Engineer: The site on our target, a bacterial SRPBCC domain-containing protein, mixes small nonpolar side chains with charged ones across helices and loops. A nanobody has to cover the greasy parts while leaving polar groups with a partner or access to water.

The target sequence is MALSLLGRKNVHAELMIPAPAEAIWSVLTDAEGYQDWNPVFTSVTGEYRPGAKMAYLMRDKSGNETDVTASVAKLDEARELNQFGGIRGILTFDHHWLLEPVEGGIRVTQHEEYRGIGVWFWDPSWFKTAYERANEALRDRVLGNVEEETAP

The starting nanobody is EVQLVESGGGLVQAGGSLRLSCAASGRTDSTNDMGWFRQAPGKERTFVARIFLSTGSTYYADSVKGRFTISRDNAKNTVYLQMNSLKPEDTAIYYCAAREFTPRYTLYKYWGQGTQVTVSS

Predicted starting complex, target first:
Amino acid sequence: MALSLLGRKNVHAELMIPAPAEAIWSVLTDAEGYQDWNPVFTSVTGEYRPGAKMAYLMRDKSGNETDVTASVAKLDEARELNQFGGIRGILTFDHHWLLEPVEGGIRVTQHEEYRGIGVWFWDPSWFKTAYERANEALRDRVLGNVEEETAP
Amino acid sequence: EVQLVESGGGLVQAGGSLRLSCAASGRTDSTNDMGWFRQAPGKERTFVARIFLSTGSTYYADSVKGRFTISRDNAKNTVYLQMNSLKPEDTAIYYCAAREFTPRYTLYKYWGQGTQVTVSS
């Protein structure tokens, strides 16, 4: 019997964005656009489709960029993007973007579960902070700021 | 190219009401989002209210919720801001803004010249 499946941890980050779910979703599923707004996942290669393999360039806590691959496990238009990756038995991640209607807009949630023996020796708190920053950047992107005027 | 012209600003006593209008003209068929922003003296321009034209969904800054209402008249390409229960803090130049929202470009591109709203105590 293998004893390698003993650890579980998760992170959770949410905020409300006062915009339609479809507007938020269009930004989340535009892989090429991530480099323009997301401070954590600075490059995304692939196309969001059920079963697709996505390649991410992630800025880690030391400021270095690391390759991460994930499979699209669920793609529920304007409601949920679920992605899974890692190495079974050692450390896997199961990440969700969830869009839920609330009064005043959409509650945007990033929820990620980590599993495997590596979880016992690893602190995911950096990812909570990173996902909070990404959520704020998503909100700012979708809402559009007043920084640009029309060309002179 | 889209032109926006605001009107309806003025001087009003605290507790009063004003209705701002923003008439849009030009190539408005790709414009999918319009909103109101304001700038008080010495401060940055801030968001007030937004309407997504395709859905009619409306959104407000916390400071104006329950007091201001954004609406539209599709036949006239005009967006309104009904401002009730006005406070001296609402004193600002109010700008109408519009954008063609895409996932690659989400900034407001078109701006009116603004209309002054002054709320006296």

Analyst: All structures and binding outcomes here are computed, not measured. Numbering runs sequentially along each chain, without an antibody scheme. Each candidate mutates the template, meaning the best binder so far.

Engineer: What does K109Q do to binding?

Analyst: It greatly weakens predicted binding. K109, in the binder's CDR3 loop, has no steady target contact, yet the glutamine candidate cannot be placed reliably. The contacts don't explain the loss.

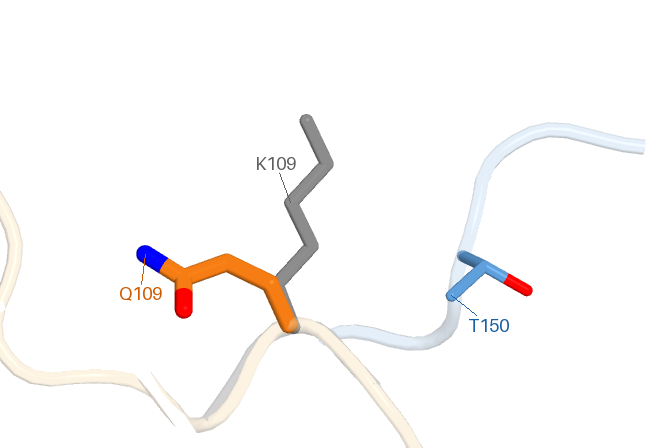
K109Q near target T150, with the old side chain gray, the new one orange and target residues blue. These views use one predicted model apiece and draw its polar contacts as dashes; the description keeps to bonds found in a majority of the models.

Engineer: Would P103Y hurt the binder's grip on the target?

Analyst: Yes, it is predicted to weaken binding. In CDR3, P103 rests against target S26, V27 and D30, and its backbone hydrogen-bonds to target R141. With tyrosine the pose is uncertain. Proline's compact ring may both fit this surface and hold the loop in shape.

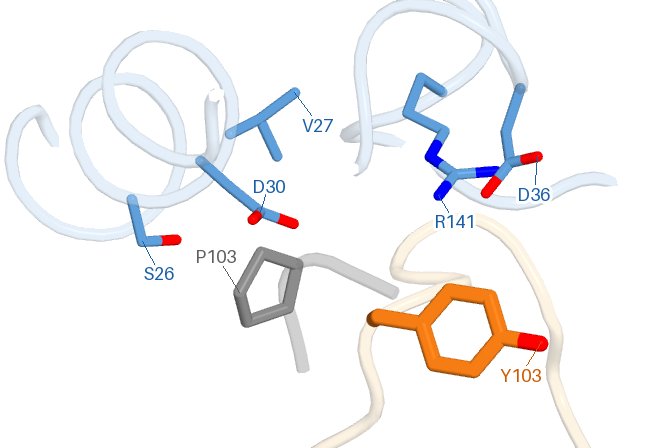
P103Y beside target S26, V27, D30 and R141.

Engineer: Is S57L with R104G better, worse or a tie?

Analyst: Worse, by prediction, with no dependable pose. S57 in CDR2 has no steady contact, but R104 in CDR3 forms salt bridges with target D30 and E32. Glycine erases that charge pairing, a plausible cause, although the mutations aren't separated.

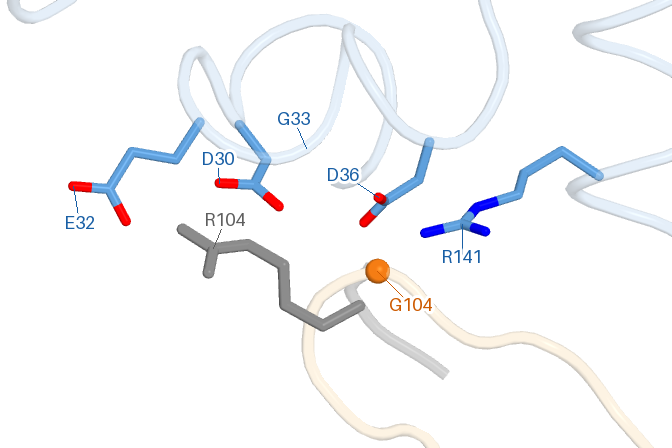
R104G beside target D30, E32 and R141.

Engineer: How does Y59Q affect binding?

Analyst: Predicted binding falls sharply. Y59 in CDR2 lies across target loop residues P18, A19, P20, G104 and G105. Such small residues let a flat ring come close, and flexible, polar glutamine probably covers them poorly. No clear binding mode emerges for it.

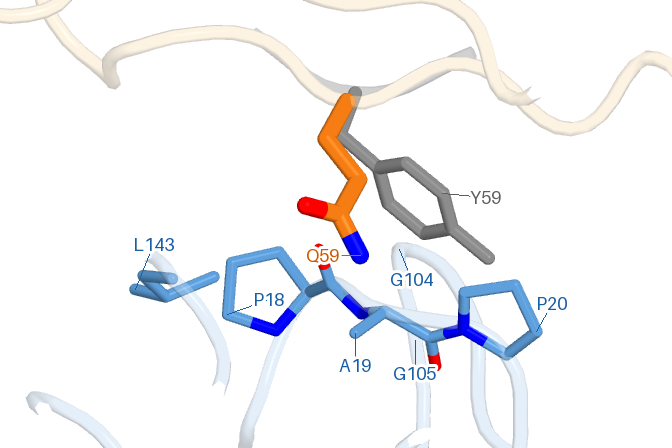
Y59Q against target P18, A19, P20, G104 and G105.

Engineer: Would Y110H loosen the grip?

Analyst: Yes, modelled binding is weaker, and the placement becomes doubtful. Y110 in CDR3 makes no lasting contact with the target, so the interface offers no explanation.

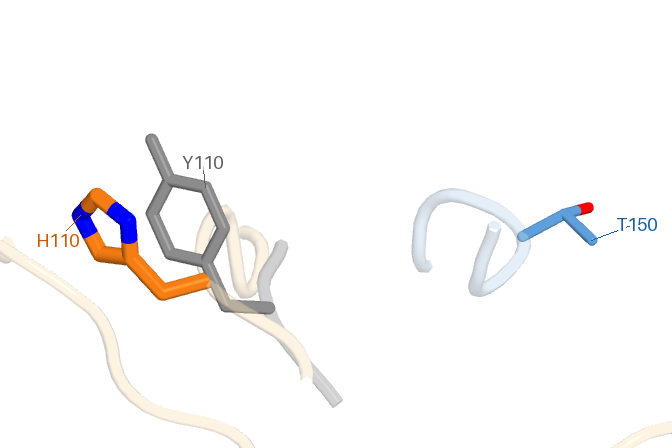
Y110H near target T150.

Engineer: Tag Y108N with K109S as better, worse or a tie.

Analyst: Much worse in the predictions, without a reliable pose. In CDR3, Y108 only grazes target L143 and G144, and K109 has no steady partner. Both candidates that replace K109 fare badly, so it may support the loop, but Y108N could also contribute. The starting design remains the template.

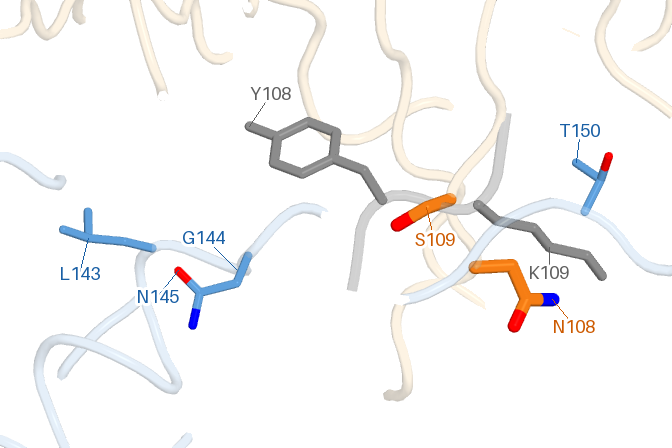
Y108N and K109S near target L143, G144, N145 and T150.

Engineer: What does F52W do to binding?

Analyst: It greatly strengthens predicted binding, and this candidate becomes the template. F52 in CDR2 touches target A19 and P20, whereas tryptophan contacts P20 and A23. The larger ring may better span this nonpolar stretch from loop to helix. The pose also shifts, giving target E149 a salt bridge with binder framework residue R38, plus a hydrogen bond and packing with binder T46, so the gain may not be purely local.

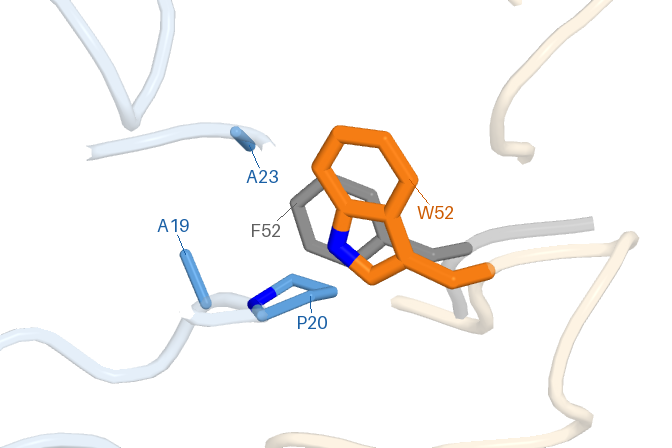
F52W against target A19, P20 and A23.

Engineer: Would F101G hurt that template's grip?

Analyst: Yes, severely, according to the prediction. F101 in CDR3 sits against target A23 and V142, linking two helices. Glycine yields no trustworthy pose, probably because it removes that hydrophobic contact and loosens the loop.

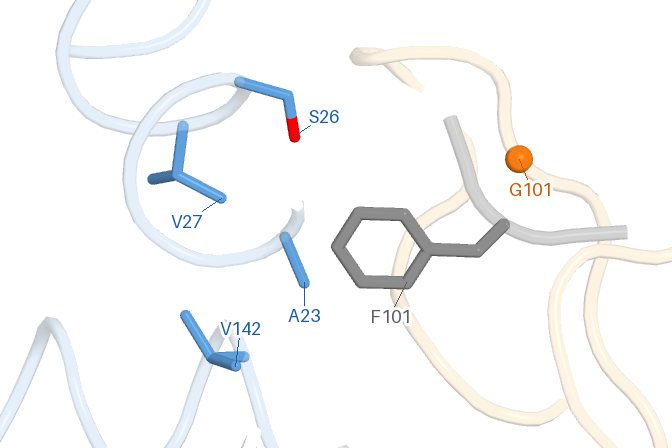
F101G beside target A23, S26, V27 and V142.

Engineer: Better, worse or a tie for F101Y?

Analyst: Far worse, as computed, and the pose is unresolved. Tyrosine keeps the ring and adds only a hydroxyl. The nonpolar space by target A23 and V142 may lack either room or a hydrogen-bond partner for it.

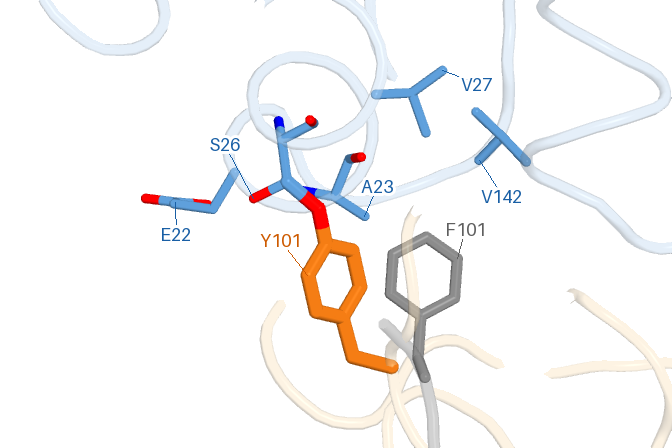
F101Y beside target E22, A23, V27 and V142.

Engineer: What happens to binding with W52I?

Analyst: It is predicted to weaken greatly. The binder's W52 covers target P20 and A23, while isoleucine gives no convincing placement. Since tryptophan also beats phenylalanine, this spot seems to reward a broad aromatic face beyond simple hydrophobicity.

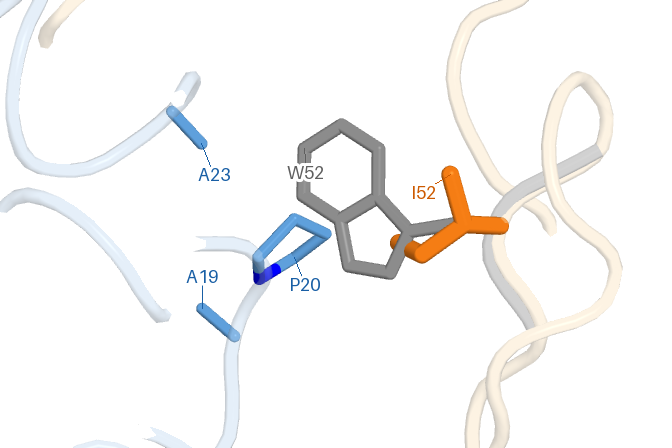
W52I against target A19, P20 and A23.

Engineer: Would Y59R with P103T hurt the grip?

Analyst: Yes, expected binding is far weaker, with no settled pose. The binder trades its ring on target P18, A19, P20 and G104 for a flexible, charged chain, and loses the proline against target S26, V27 and D30. Either could be responsible.

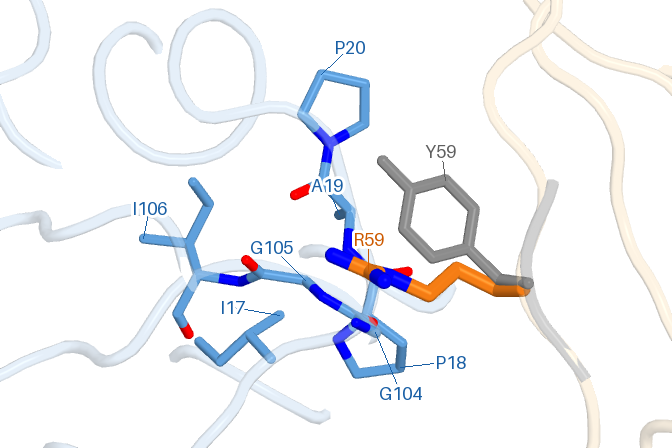
Y59R against target P18, A19, P20 and G104.

Engineer: Which tag fits R50Y: better, worse or tie?

Analyst: Better, by prediction, so Y50 joins W52 in the template. R50 in CDR2 touches target L143 and hydrogen-bonds to its backbone; tyrosine bonds to the backbone of target P18 instead. Binder R99 picks up the L143 backbone, the backbone of binder Y108 bonds to target N145, and framework F47 moves from target E148 to V146. The benefit may come from this wider rearrangement.

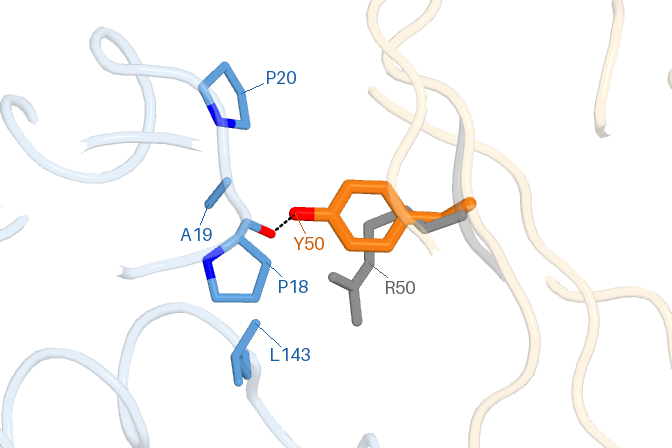
R50Y near target P18, A19, P20 and L143.

Engineer: What do Y50G and R99I together do to binding?

Analyst: They weaken it greatly in the model, leaving the pose uncertain. Binder Y50 bonds to the target backbone at P18, and R99 in CDR3 does so at V142 and L143. Neither replacement can donate a side-chain hydrogen bond, which likely matters, though their shares are unknown.

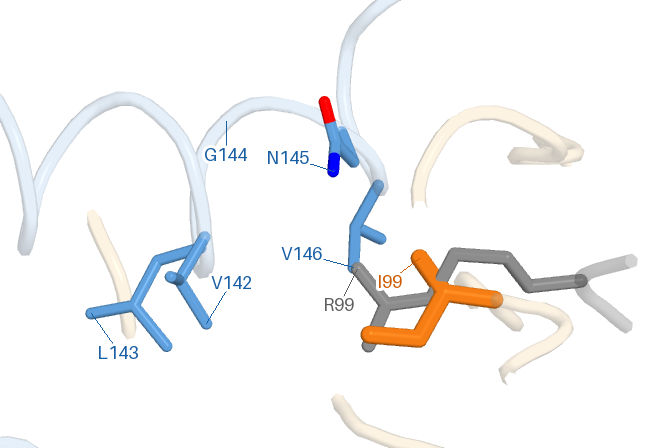
R99I beside target V142, L143 and V146.

Engineer: Would F101L weaken the binder's hold?

Analyst: Yes, the predicted loss is large. In this template, F101 contacts target A23, V27 and V142, and the leucine candidate has no reliable placement. With glycine and tyrosine also losing, the site appears to need phenylalanine's flat shape as well as its nonpolar character.

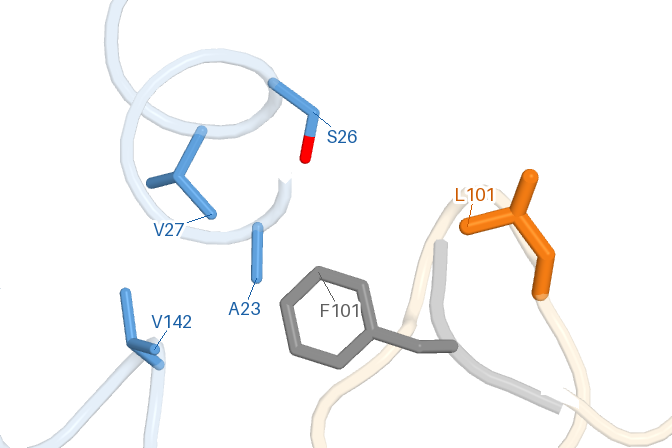
F101L beside target A23, V27 and V142.

Engineer: Tag Y50K with S57Y: better, worse or tie?

Analyst: Better, as modelled, and both mutations enter the template. Binder position 50 switches its hydrogen bond from the backbone of target P18 to that of L143. Where serine has no steady contact, Y57 covers target P18, A19, P20, G104 and G105. The pose shifts, and binder W52 gains a bond to the P18 backbone and contact with target A19 and V142. Binder Y59 leaves A19 and P20, and binder T106 loses its bond to the backbone of target R141. The added ring plausibly suits those loops, but neither mutation can be credited alone.

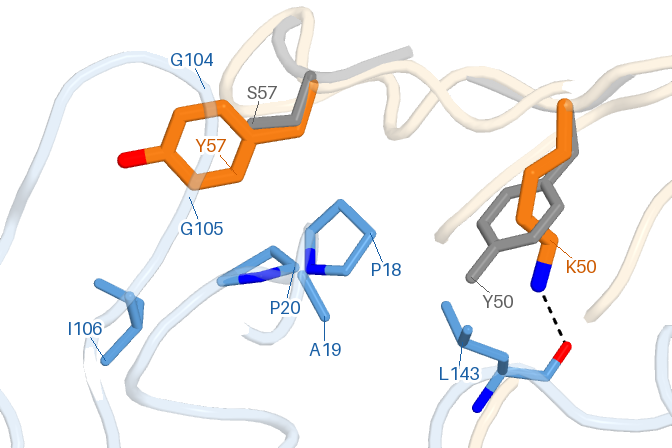
S57Y and Y50K near target P18, A19, P20, G104, G105 and L143.

Engineer: What does R104M do to binding?

Analyst: Predicted binding drops steeply. The binder's R104 lies against target D30, E32 and G33 and forms salt bridges with the acids. Methionine is long but neutral, and gives no clear pose. That points to charge as the requirement, consistent with the candidate carrying R104G.

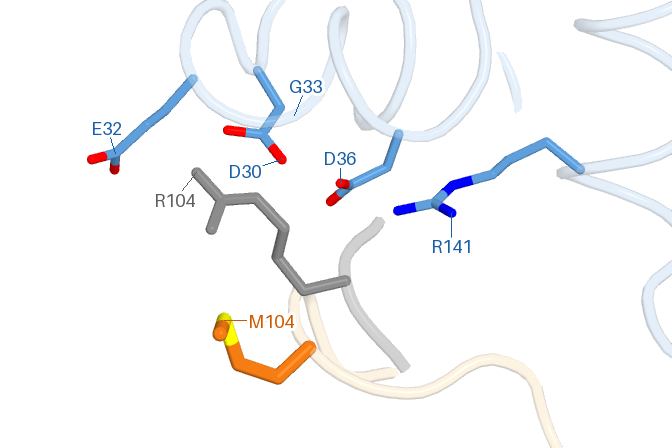
R104M beside target D30, E32 and G33.

Engineer: Would P103L hurt the grip?

Analyst: Yes, computed binding is weaker. Leucine keeps proline's contacts with target S26, V27 and D30 and the backbone bond to target R141. However, binder R104 loses its packing against target D30, E32 and G33. Proline may help position its neighbour, which would also fit the tyrosine and threonine candidates.

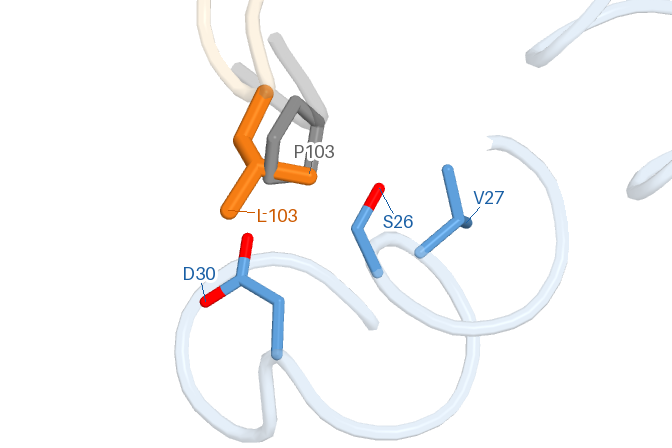
P103L against target S26, V27 and D30.

Engineer: Is Y108F better, worse or a tie?

Analyst: A predicted tie, so the template keeps Y108. Neither ring makes steady contact with the target, suggesting that the hydroxyl is dispensable here.

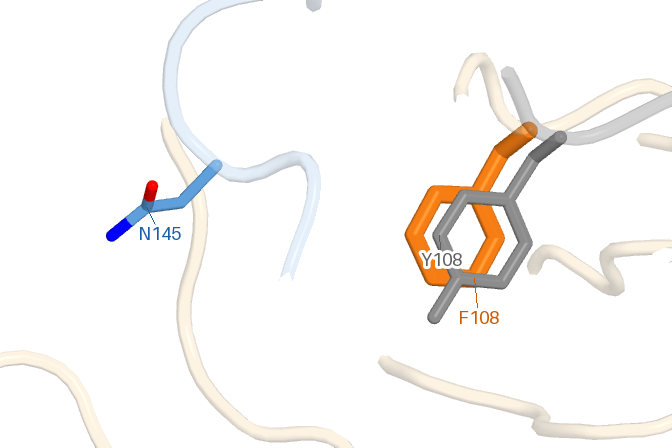
Y108F near target N145.

Engineer: Which design is best overall?

Analyst: The one carrying R50K, F52W and S57Y relative to the start. Its predicted binding is far better, and its interface is modelled with confidence.

Its sequence is EVQLVESGGGLVQAGGSLRLSCAASGRTDSTNDMGWFRQAPGKERTFVAKIWLSTGYTYYADSVKGRFTISRDNAKNTVYLQMNSLKPEDTAIYYCAAREFTPRYTLYKYWGQGTQVTVSS

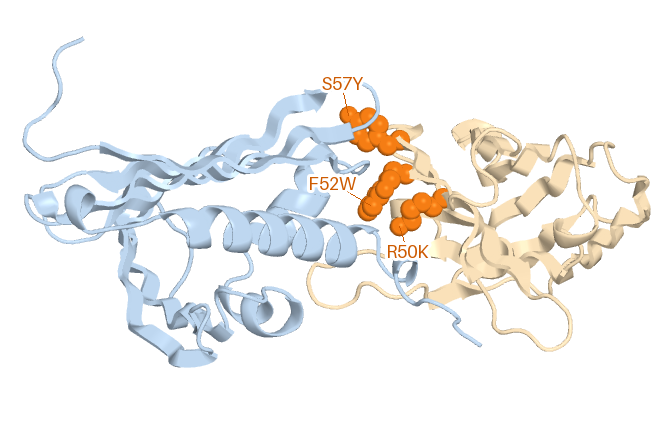
The final complex, with the target pale blue, the binder pale orange and side chains that differ from the start as orange spheres.

Engineer: What does this target want from a binder?

Analyst: The predictions favor aromatic coverage from CDR2: W52 over target A19, P20, A23 and V142, Y57 across the target loops around P20 and G104, and Y59 against target P18 and L143. They also favor hydrogen-bond donors that reach the target's backbone, here K50 to L143 and R99 to V142, although K50 and Y57 are supported only as a pair.

In CDR3, they favor phenylalanine at 101 against target A23 and V142, proline at 103 against target S26, V27 and D30, and positively charged arginine at 104 facing target D30 and E32. They argue against swapping the interface rings for aliphatic or polar chains, adding a hydroxyl at 101, or removing the charge at 104. They also favor keeping binder K109 and Y110, where mutations cost predicted binding even though neither residue steadily touches the target.